The surface we are looking at belongs to a phosphoglycolate phosphatase from a Halobacteriovoraceae bacterium. Our binder, a nanobody, covers a patch built from two separate stretches of the enzyme, where helices and loops present a mix of hydrophobic and charged side chains.

Here is the target: MNIKYLQAIVFDLDGTLVDSRLDFDKMRRDLGFPPGVPILEHLSLQEDENYIKKCNQIICEHEENGVQVATLMPGVHKLLEIIKIKGLKTGILTRNNSNVTRLTLEKFKLKFDVVYSREDCRPKPHPEGLLRMAKNWEVKPENMLYIGDFLFDLETAKNAKAKSCLYLNSKNHELKSQADYVLESYDILIKSLSL

And here is the starting nanobody: QVQLVESGGGLVQAGGSLRLSCAASGFSIIFKNAYWYRQAPGKEREWVAAITSAAGLTRYADSVKGRFTISRDNAKNTVYLQMNSLKPEDTAVYYCNVREFIGLVVKAEYWGQGTQVTVSA

Co-folded model of the target and the binder:
Amino acid sequence: MNIKYLQAIVFDLDGTLVDSRLDFDKMRRDLGFPPGVPILEHLSLQEDENYIKKCNQIICEHEENGVQVATLMPGVHKLLEIIKIKGLKTGILTRNNSNVTRLTLEKFKLKFDVVYSREDCRPKPHPEGLLRMAKNWEVKPENMLYIGDFLFDLETAKNAKAKSCLYLNSKNHELKSQADYVLESYDILIKSLSL
Amino acid sequence: QVQLVESGGGLVQAGGSLRLSCAASGFSIIFKNAYWYRQAPGKEREWVAAITSAAGLTRYADSVKGRFTISRDNAKNTVYLQMNSLKPEDTAVYYCNVREFIGLVVKAEYWGQGTQVTVSA
């Protein structure tokens, strides 16, 4: 991993820094959505404003309950400490809503220079969130690293002309070739930054 | 200068096919959802089909499932509706609609002027 010119690291939240253990199959059943369907994308195709609001409430309740059972990925506190020592900017760009994001960060005592949640930007893979961070920090996008676990995270980095990093899990091995970097654990990144 | 322009409508016999196009100019459809609506004489406008900006997720009204296919070509900045096995009750003005979201809120919405589709018995 070539981090020589790195000035900023941005993270997705769920699946990257924390494991919310959301039961998406149960969420789809509670919503009346087809099995396996991408939930937010399916919701964006609906027409009835009252139905959309009811669905959003159900989603938010699931996400809030997920904070209760969430766990932190190994090495996150140590990683963030080293990033601070190195003087790098840090950010969150997540599809979680703002309340769930705030509660999760409070639960695990995490602090970032910039936090963008669902309500702040056009949704991933739109590059707006990363480009706004780059502009605010006066950092070239190519000197930013975006770490996520899903296709939309990798596409967001590409669309912003930033570097992408896949946080590897049991379900996303097919995405490895689409990322500039792959992390099996934060220990590898910690070691690279410590040099 | 910002517009959506539908084309490909016309007169067709029942059982026939048409392909509608919706070309965007002055803005990009990348990152925006696209929709087709139709309005028959004396009726309210009804939703027909939709496609997401990402993932290519599609949704269809029950009356057109299996007969109509929505698609998009982001490089050509164009949305399509392939209409097969057309019926007289498909006769309507067809409208293209494009939406952009922040969260669940529609931040921008564009409508075309419509194209007439007439299906004779």

Residues are numbered sequentially along each chain, without an antibody numbering scheme. Every structure and outcome you will see is computed, with a prediction of the interface standing in for an experiment.

At the start, the nanobody's CDR1, CDR2 and framework gather around target residues E41 to E47. CDR1 also lies against target P125 to P127, while CDR3 reaches target E47, N56 and the loop around R122. Each round mutates the best design so far, which I'll call the reference. Mutations are always in the binder.

We begin with R99F, in CDR3, which is predicted to weaken binding greatly. Binder R99 forms a salt bridge with target E47, and with phenylalanine there the model cannot place the nanobody reliably. An uncharged ring has nothing comparable to offer a carboxylate, so the lost charge pair is the likely cause.

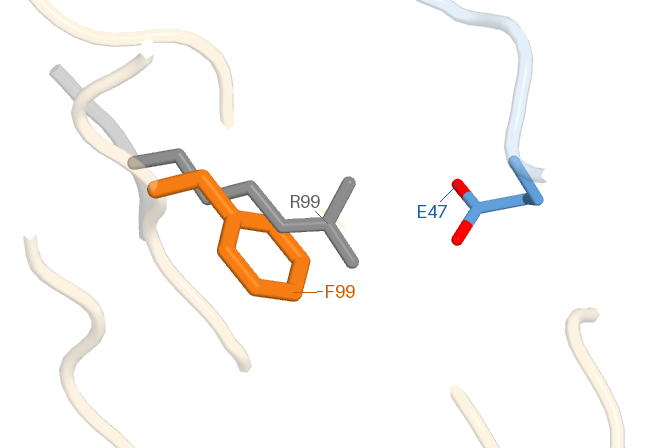
R99F near target E47, with the variant laid onto the earlier design's pose; in close-ups the old side chain is gray, the new one orange and the target blue. Each close-up shows one of several predicted models, with close polar atoms joined by dashes; some don't hold up in repeat predictions, and the text doesn't count them.

Round two combines E100M and G103N in CDR3, and gives a poorer predicted binder. Methionine still lies against target R122 but cannot keep the glutamate's salt bridge. Asparagine, replacing a glycine that only grazes the target, hydrogen-bonds to target R118 and rests against R118 and E119. The lost charge may outweigh those additions, though we cannot separate the two mutations.

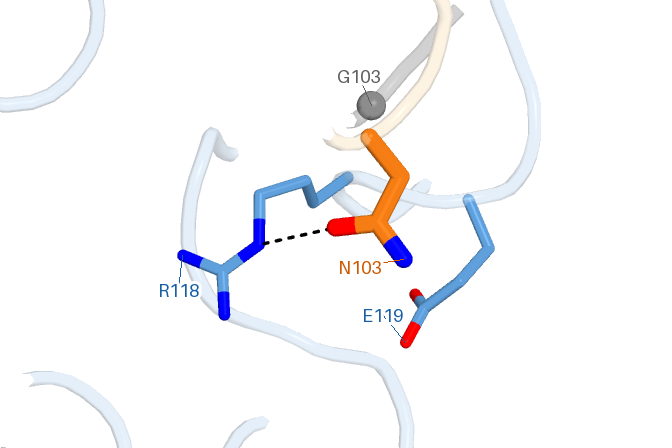
G103N with target R118 and E119.

Next come N33H, A50F and E100D, together predicted to diminish binding sharply. In the reference, binder N33 hydrogen-bonds to target S44, A50 sits against target L45, and E100 pairs with target R122. The variant has no dependable docking arrangement. Two larger rings might crowd the S44 and L45 region, but any of the three changes could contribute.

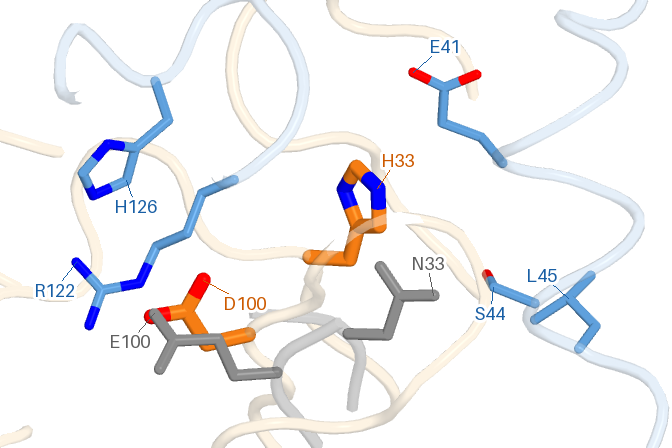
E100D and N33H with target E41, S44, L45, R122 and H126.

Round four pairs E100D with V105T, and is predicted to strengthen binding. Aspartate keeps both the packing and the salt bridge with target R122, on a side chain one carbon shorter. Position 105, also in CDR3, has no lasting target contact either way. The contacts don't explain the gain, but they do show that aspartate can fit here. Both mutations enter the reference.

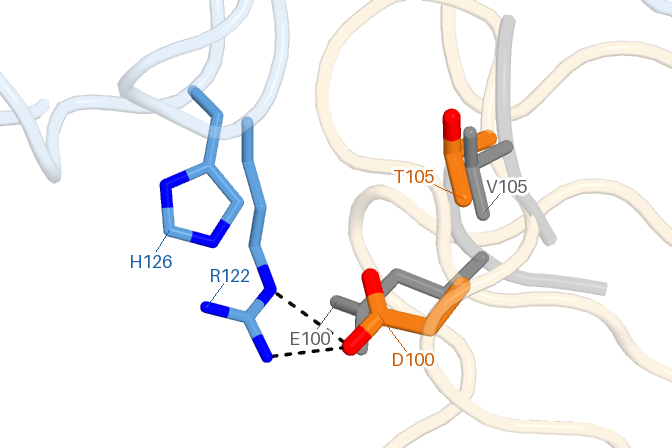
E100D and V105T with target R122 and H126.

Now G103K, which makes a much poorer predicted binder. In the current reference, binder G103 forms a backbone-to-backbone hydrogen bond with target R118. With lysine, no trustworthy complex emerges. Glycine may allow a close approach that a long, positive side chain upsets, especially beside an arginine. Recall that asparagine did dock here, though in a variant that also lost ground.

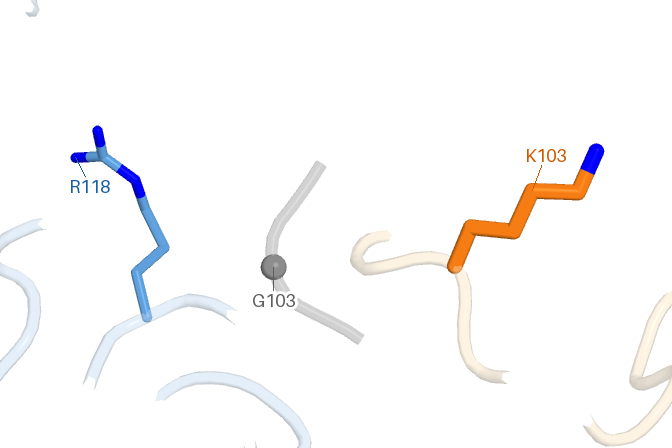
G103K near target R118, with the variant laid onto the earlier design's pose.

Round six, A108E, is predicted to boost binding substantially. This CDR3 alanine has no regular contact with the target, whereas glutamate reaches target R122 and makes a salt bridge. An arginine's guanidinium group can engage more than one carboxylate, so E108 plausibly complements binder D100. Elsewhere, binder Y37 settles against target E47, and binder L104 trades target L43 for I52. We carry A108E forward.

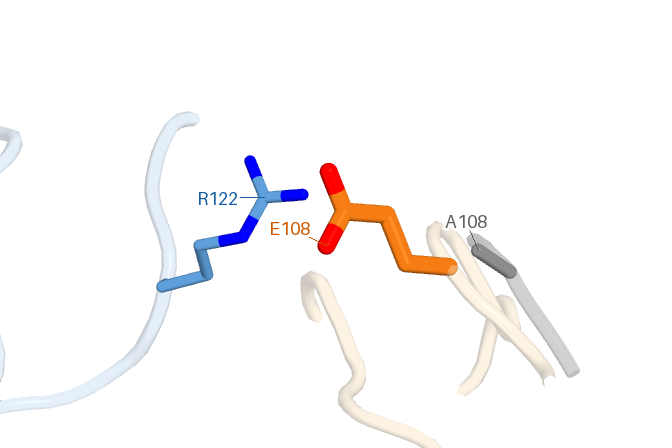
A108E with target R122.

With I30T, A54S and K107R, predicted binding stays about level. Position 30, in CDR1, remains out of steady contact. Serine at 54, in CDR2, meets target P125 and F152 just as alanine does, and arginine at 107, in CDR3, only brushes target R122, like the lysine before it. The reference stays as it is.

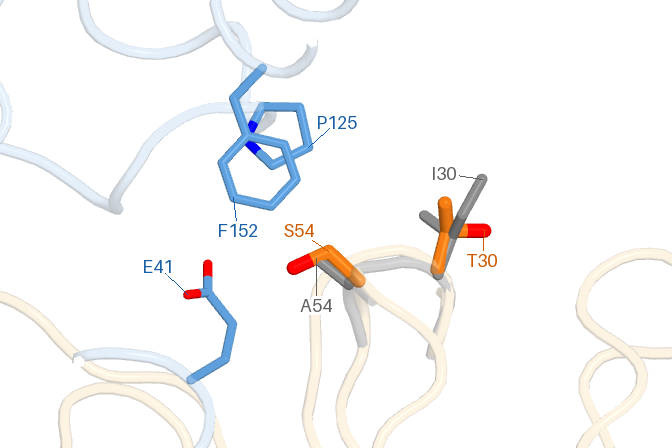
A54S and I30T with target E41, P125 and F152.

Round eight takes K107R alone, and predicted binding is essentially unchanged. Both side chains are long and positive, and both merely skim target R122. This position seems indifferent to the swap, so we keep the lysine.

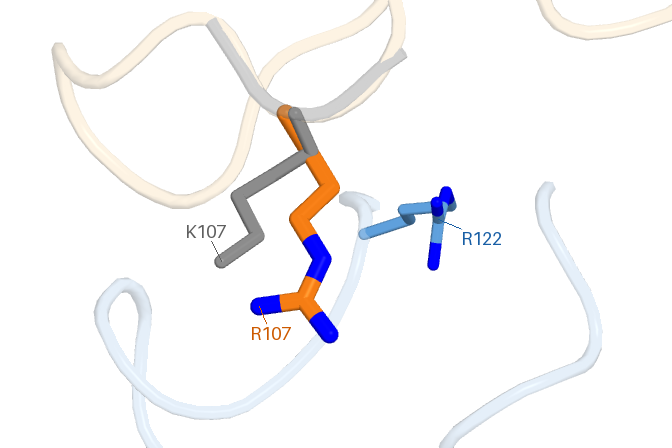
K107R with target R122.

Then we have A54S with D100E, a pair predicted to weaken binding severely. Serine keeps its contact with target F152 but loses P125. Glutamate still lies along target R122 and still forms the salt bridge. Since A54S was tolerated in round seven, suspicion falls on the longer acid, although this round doesn't isolate it.

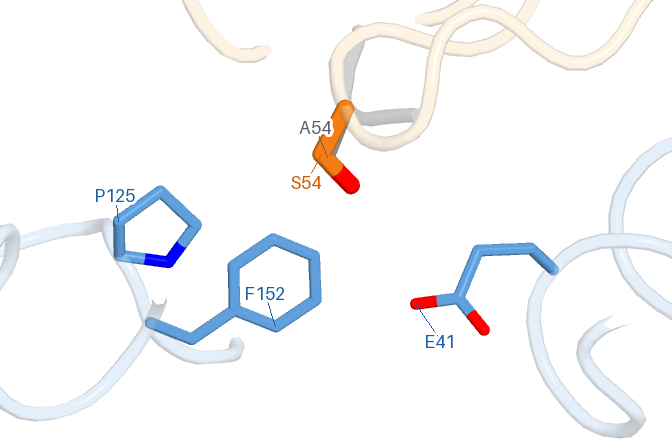
A54S with target E41, P125 and F152.

Round ten brings S53A, A54S and K107R, with no appreciable change in predicted binding. Position 53, in CDR2, has no stable contact before or after, and 107 stays at the fringe of target R122. Notice that S54 again touches target F152 without P125, so losing that contact is unlikely to explain the previous round by itself. None of these is kept.

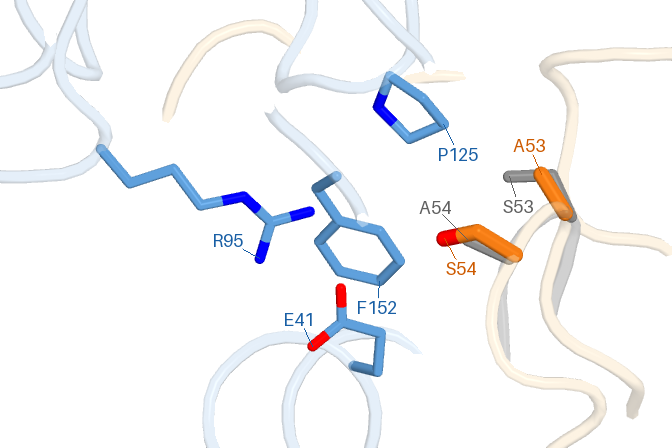
A54S and S53A with target E41, R95, P125 and F152.

L104E, in CDR3, is predicted to diminish binding. The leucine nestles against target I52 and N56. Glutamate stays against N56 and hydrogen-bonds to it, but gives up I52. My reading is that a new hydrogen bond doesn't repay the loss of hydrophobic contact and the cost of partly shielding a charge from water.

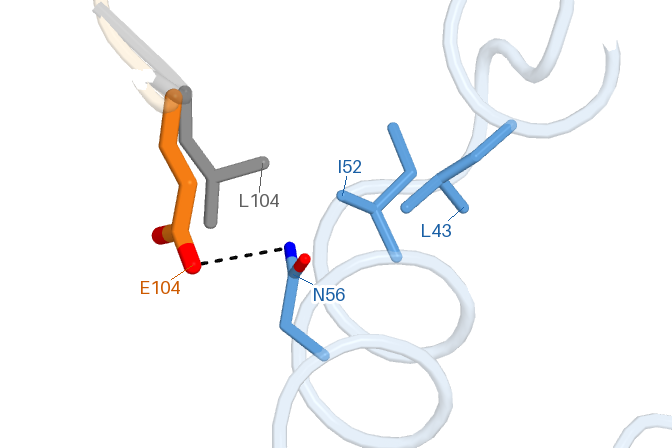
L104E with target L43, I52 and N56.

Round twelve combines I30T, S53A and G56D, and yields a better predicted binder. Positions 30 and 53 still have no steady partner. Aspartate at 56, in CDR2, just reaches target P38, while binder A54 loses its contact with target F152. These contacts offer no clear explanation. I30T and S53A have each appeared in a neutral round, which hints at G56D without establishing it. All three join the reference.

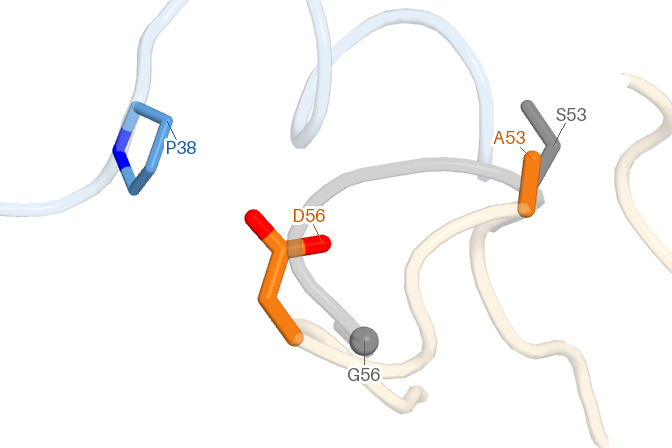
G56D and S53A with target P38.

Moving to F31I with I102A, we get a far poorer predicted binder. In CDR1, F31 spreads across target P125, H126 and P127, whereas isoleucine reaches only H126. In CDR3, I102 lies along target E119 through R122, whereas alanine retains only C121. Binder K32 also ends up near target R122, positive against positive. Both mutations shrink the hydrophobic surface offered to this loop, and either could be costly.

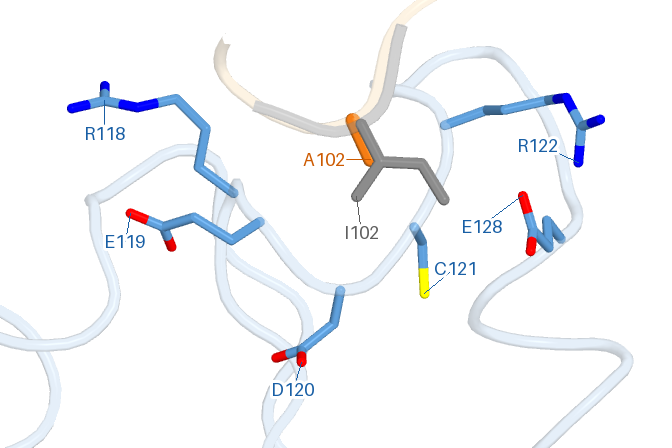
I102A with target R118, E119, D120, C121, R122 and E128.

In round fourteen, N33Y and T52A are predicted to weaken binding. Tyrosine, in CDR1, lies against target E41, S44 and L45, but lacks the asparagine's hydrogen bond to S44. Alanine, in CDR2, gives up the threonine's packing on E41 and hardly reaches L45.

The neighbors rearrange too. Binder Y37 loses its hydrogen bond and packing with target E47, and binder L57 trades target P38 for L45. Binder R59 gains a salt bridge to E47, and L104 regains target L43. Apparently the new contacts don't make up for the original fit.

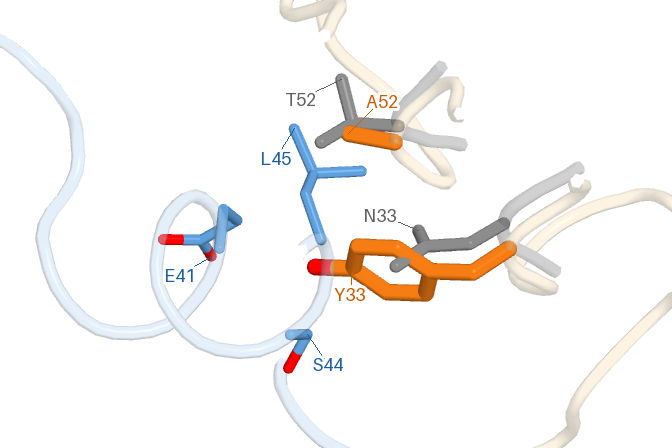
N33Y and T52A with target E41, S44 and L45.

D56L together with R99Y is predicted to diminish binding steeply. Leucine loses the aspartate's faint contact with target P38. Tyrosine hydrogen-bonds to the backbone of target S44, but the salt bridge to E47 is gone. Binder E108 also loses its bridge to target R122, and F31 slips off P125, while A54 picks up target E41, P125 and F152. Position 56 may contribute, but the result echoes R99F and suggests that E47 needs a positive partner.

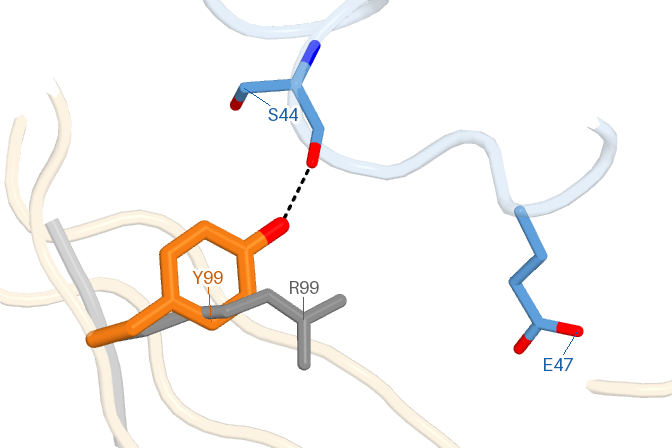
R99Y with target S44 and E47.

Round sixteen introduces F31L, Y35D and F101I, and the predicted binding is much weaker. The model finds no convincing placement. In the reference, F31 covers target P125 to P127, Y35 in CDR1 hydrogen-bonds to the backbone of target S44, and F101 in CDR3 lightly touches target S44, R122 and P123. Three aromatic rings disappear at once, so we cannot single one out.

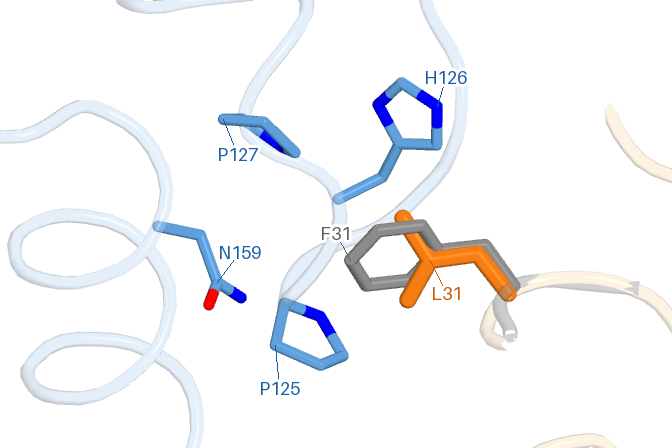
F31L near target P125, H126, P127 and N159, with the variant laid onto the earlier design's pose.

Round seventeen is D100E alone, and it is predicted to weaken binding markedly. Glutamate preserves the packing and salt bridge with target R122, but binder I102 loses target D120. The charge is identical, so length seems to matter: the extra carbon may nudge CDR3 out of its best fit. This agrees with rounds four and nine, and reminds us that seeing a salt bridge isn't enough to judge a residue.

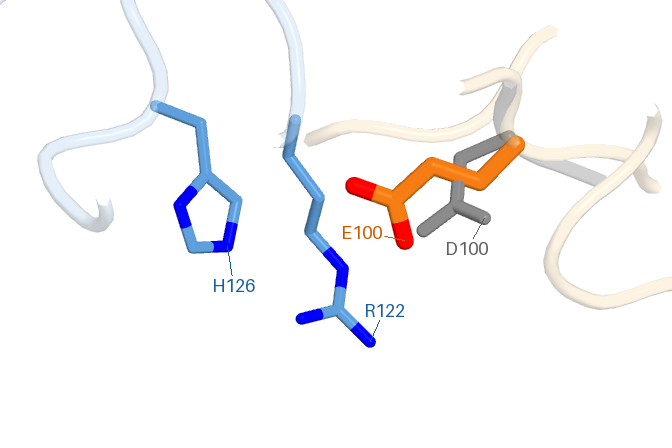
D100E with target R122 and H126.

The best design overall is therefore the one from round twelve. It carries I30T, S53A, G56D, E100D, V105T and A108E, has a confidently modelled interface, and is a far better predicted binder than our starting nanobody.

Its sequence is: QVQLVESGGGLVQAGGSLRLSCAASGFSITFKNAYWYRQAPGKEREWVAAITAAADLTRYADSVKGRFTISRDNAKNTVYLQMNSLKPEDTAVYYCNVRDFIGLTVKEEYWGQGTQVTVSA

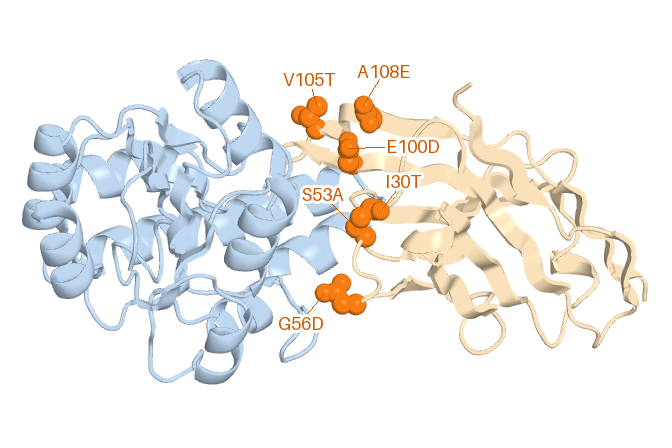
The whole final complex, with the target pale blue, the binder pale orange and the side chains that differ from the start as orange spheres.

So what does this target want from a binder? The predictions favor complementary charges at two places. Target R122 is best served by a short aspartate at binder position 100 and a glutamate at 108. Target E47 is best served by arginine at 99, with framework Y37 and W47 alongside. Single mutations support the choices at 99, 100 and 108.

Around those charges, the predictions favor leucine at 104 against target I52 and N56, and glycine at 103, whose backbone bonds to target R118. With less certainty, because they were changed only in combination, they favor aromatic F31 over target P125 to P127, bulky hydrophobic I102 along E119 to R122, hydrogen bonds from N33 and Y35 to S44, and compact A50 and T52 against L45. Binder L57 and R59 extend that contact but go untested, while 54 and 107 tolerate the conservative swaps tried.

What the predictions discourage is an aromatic in place of R99, a longer acid at 100, lysine at 103 or glutamate at 104, and probably any stripping of hydrophobic bulk from 31 and 102.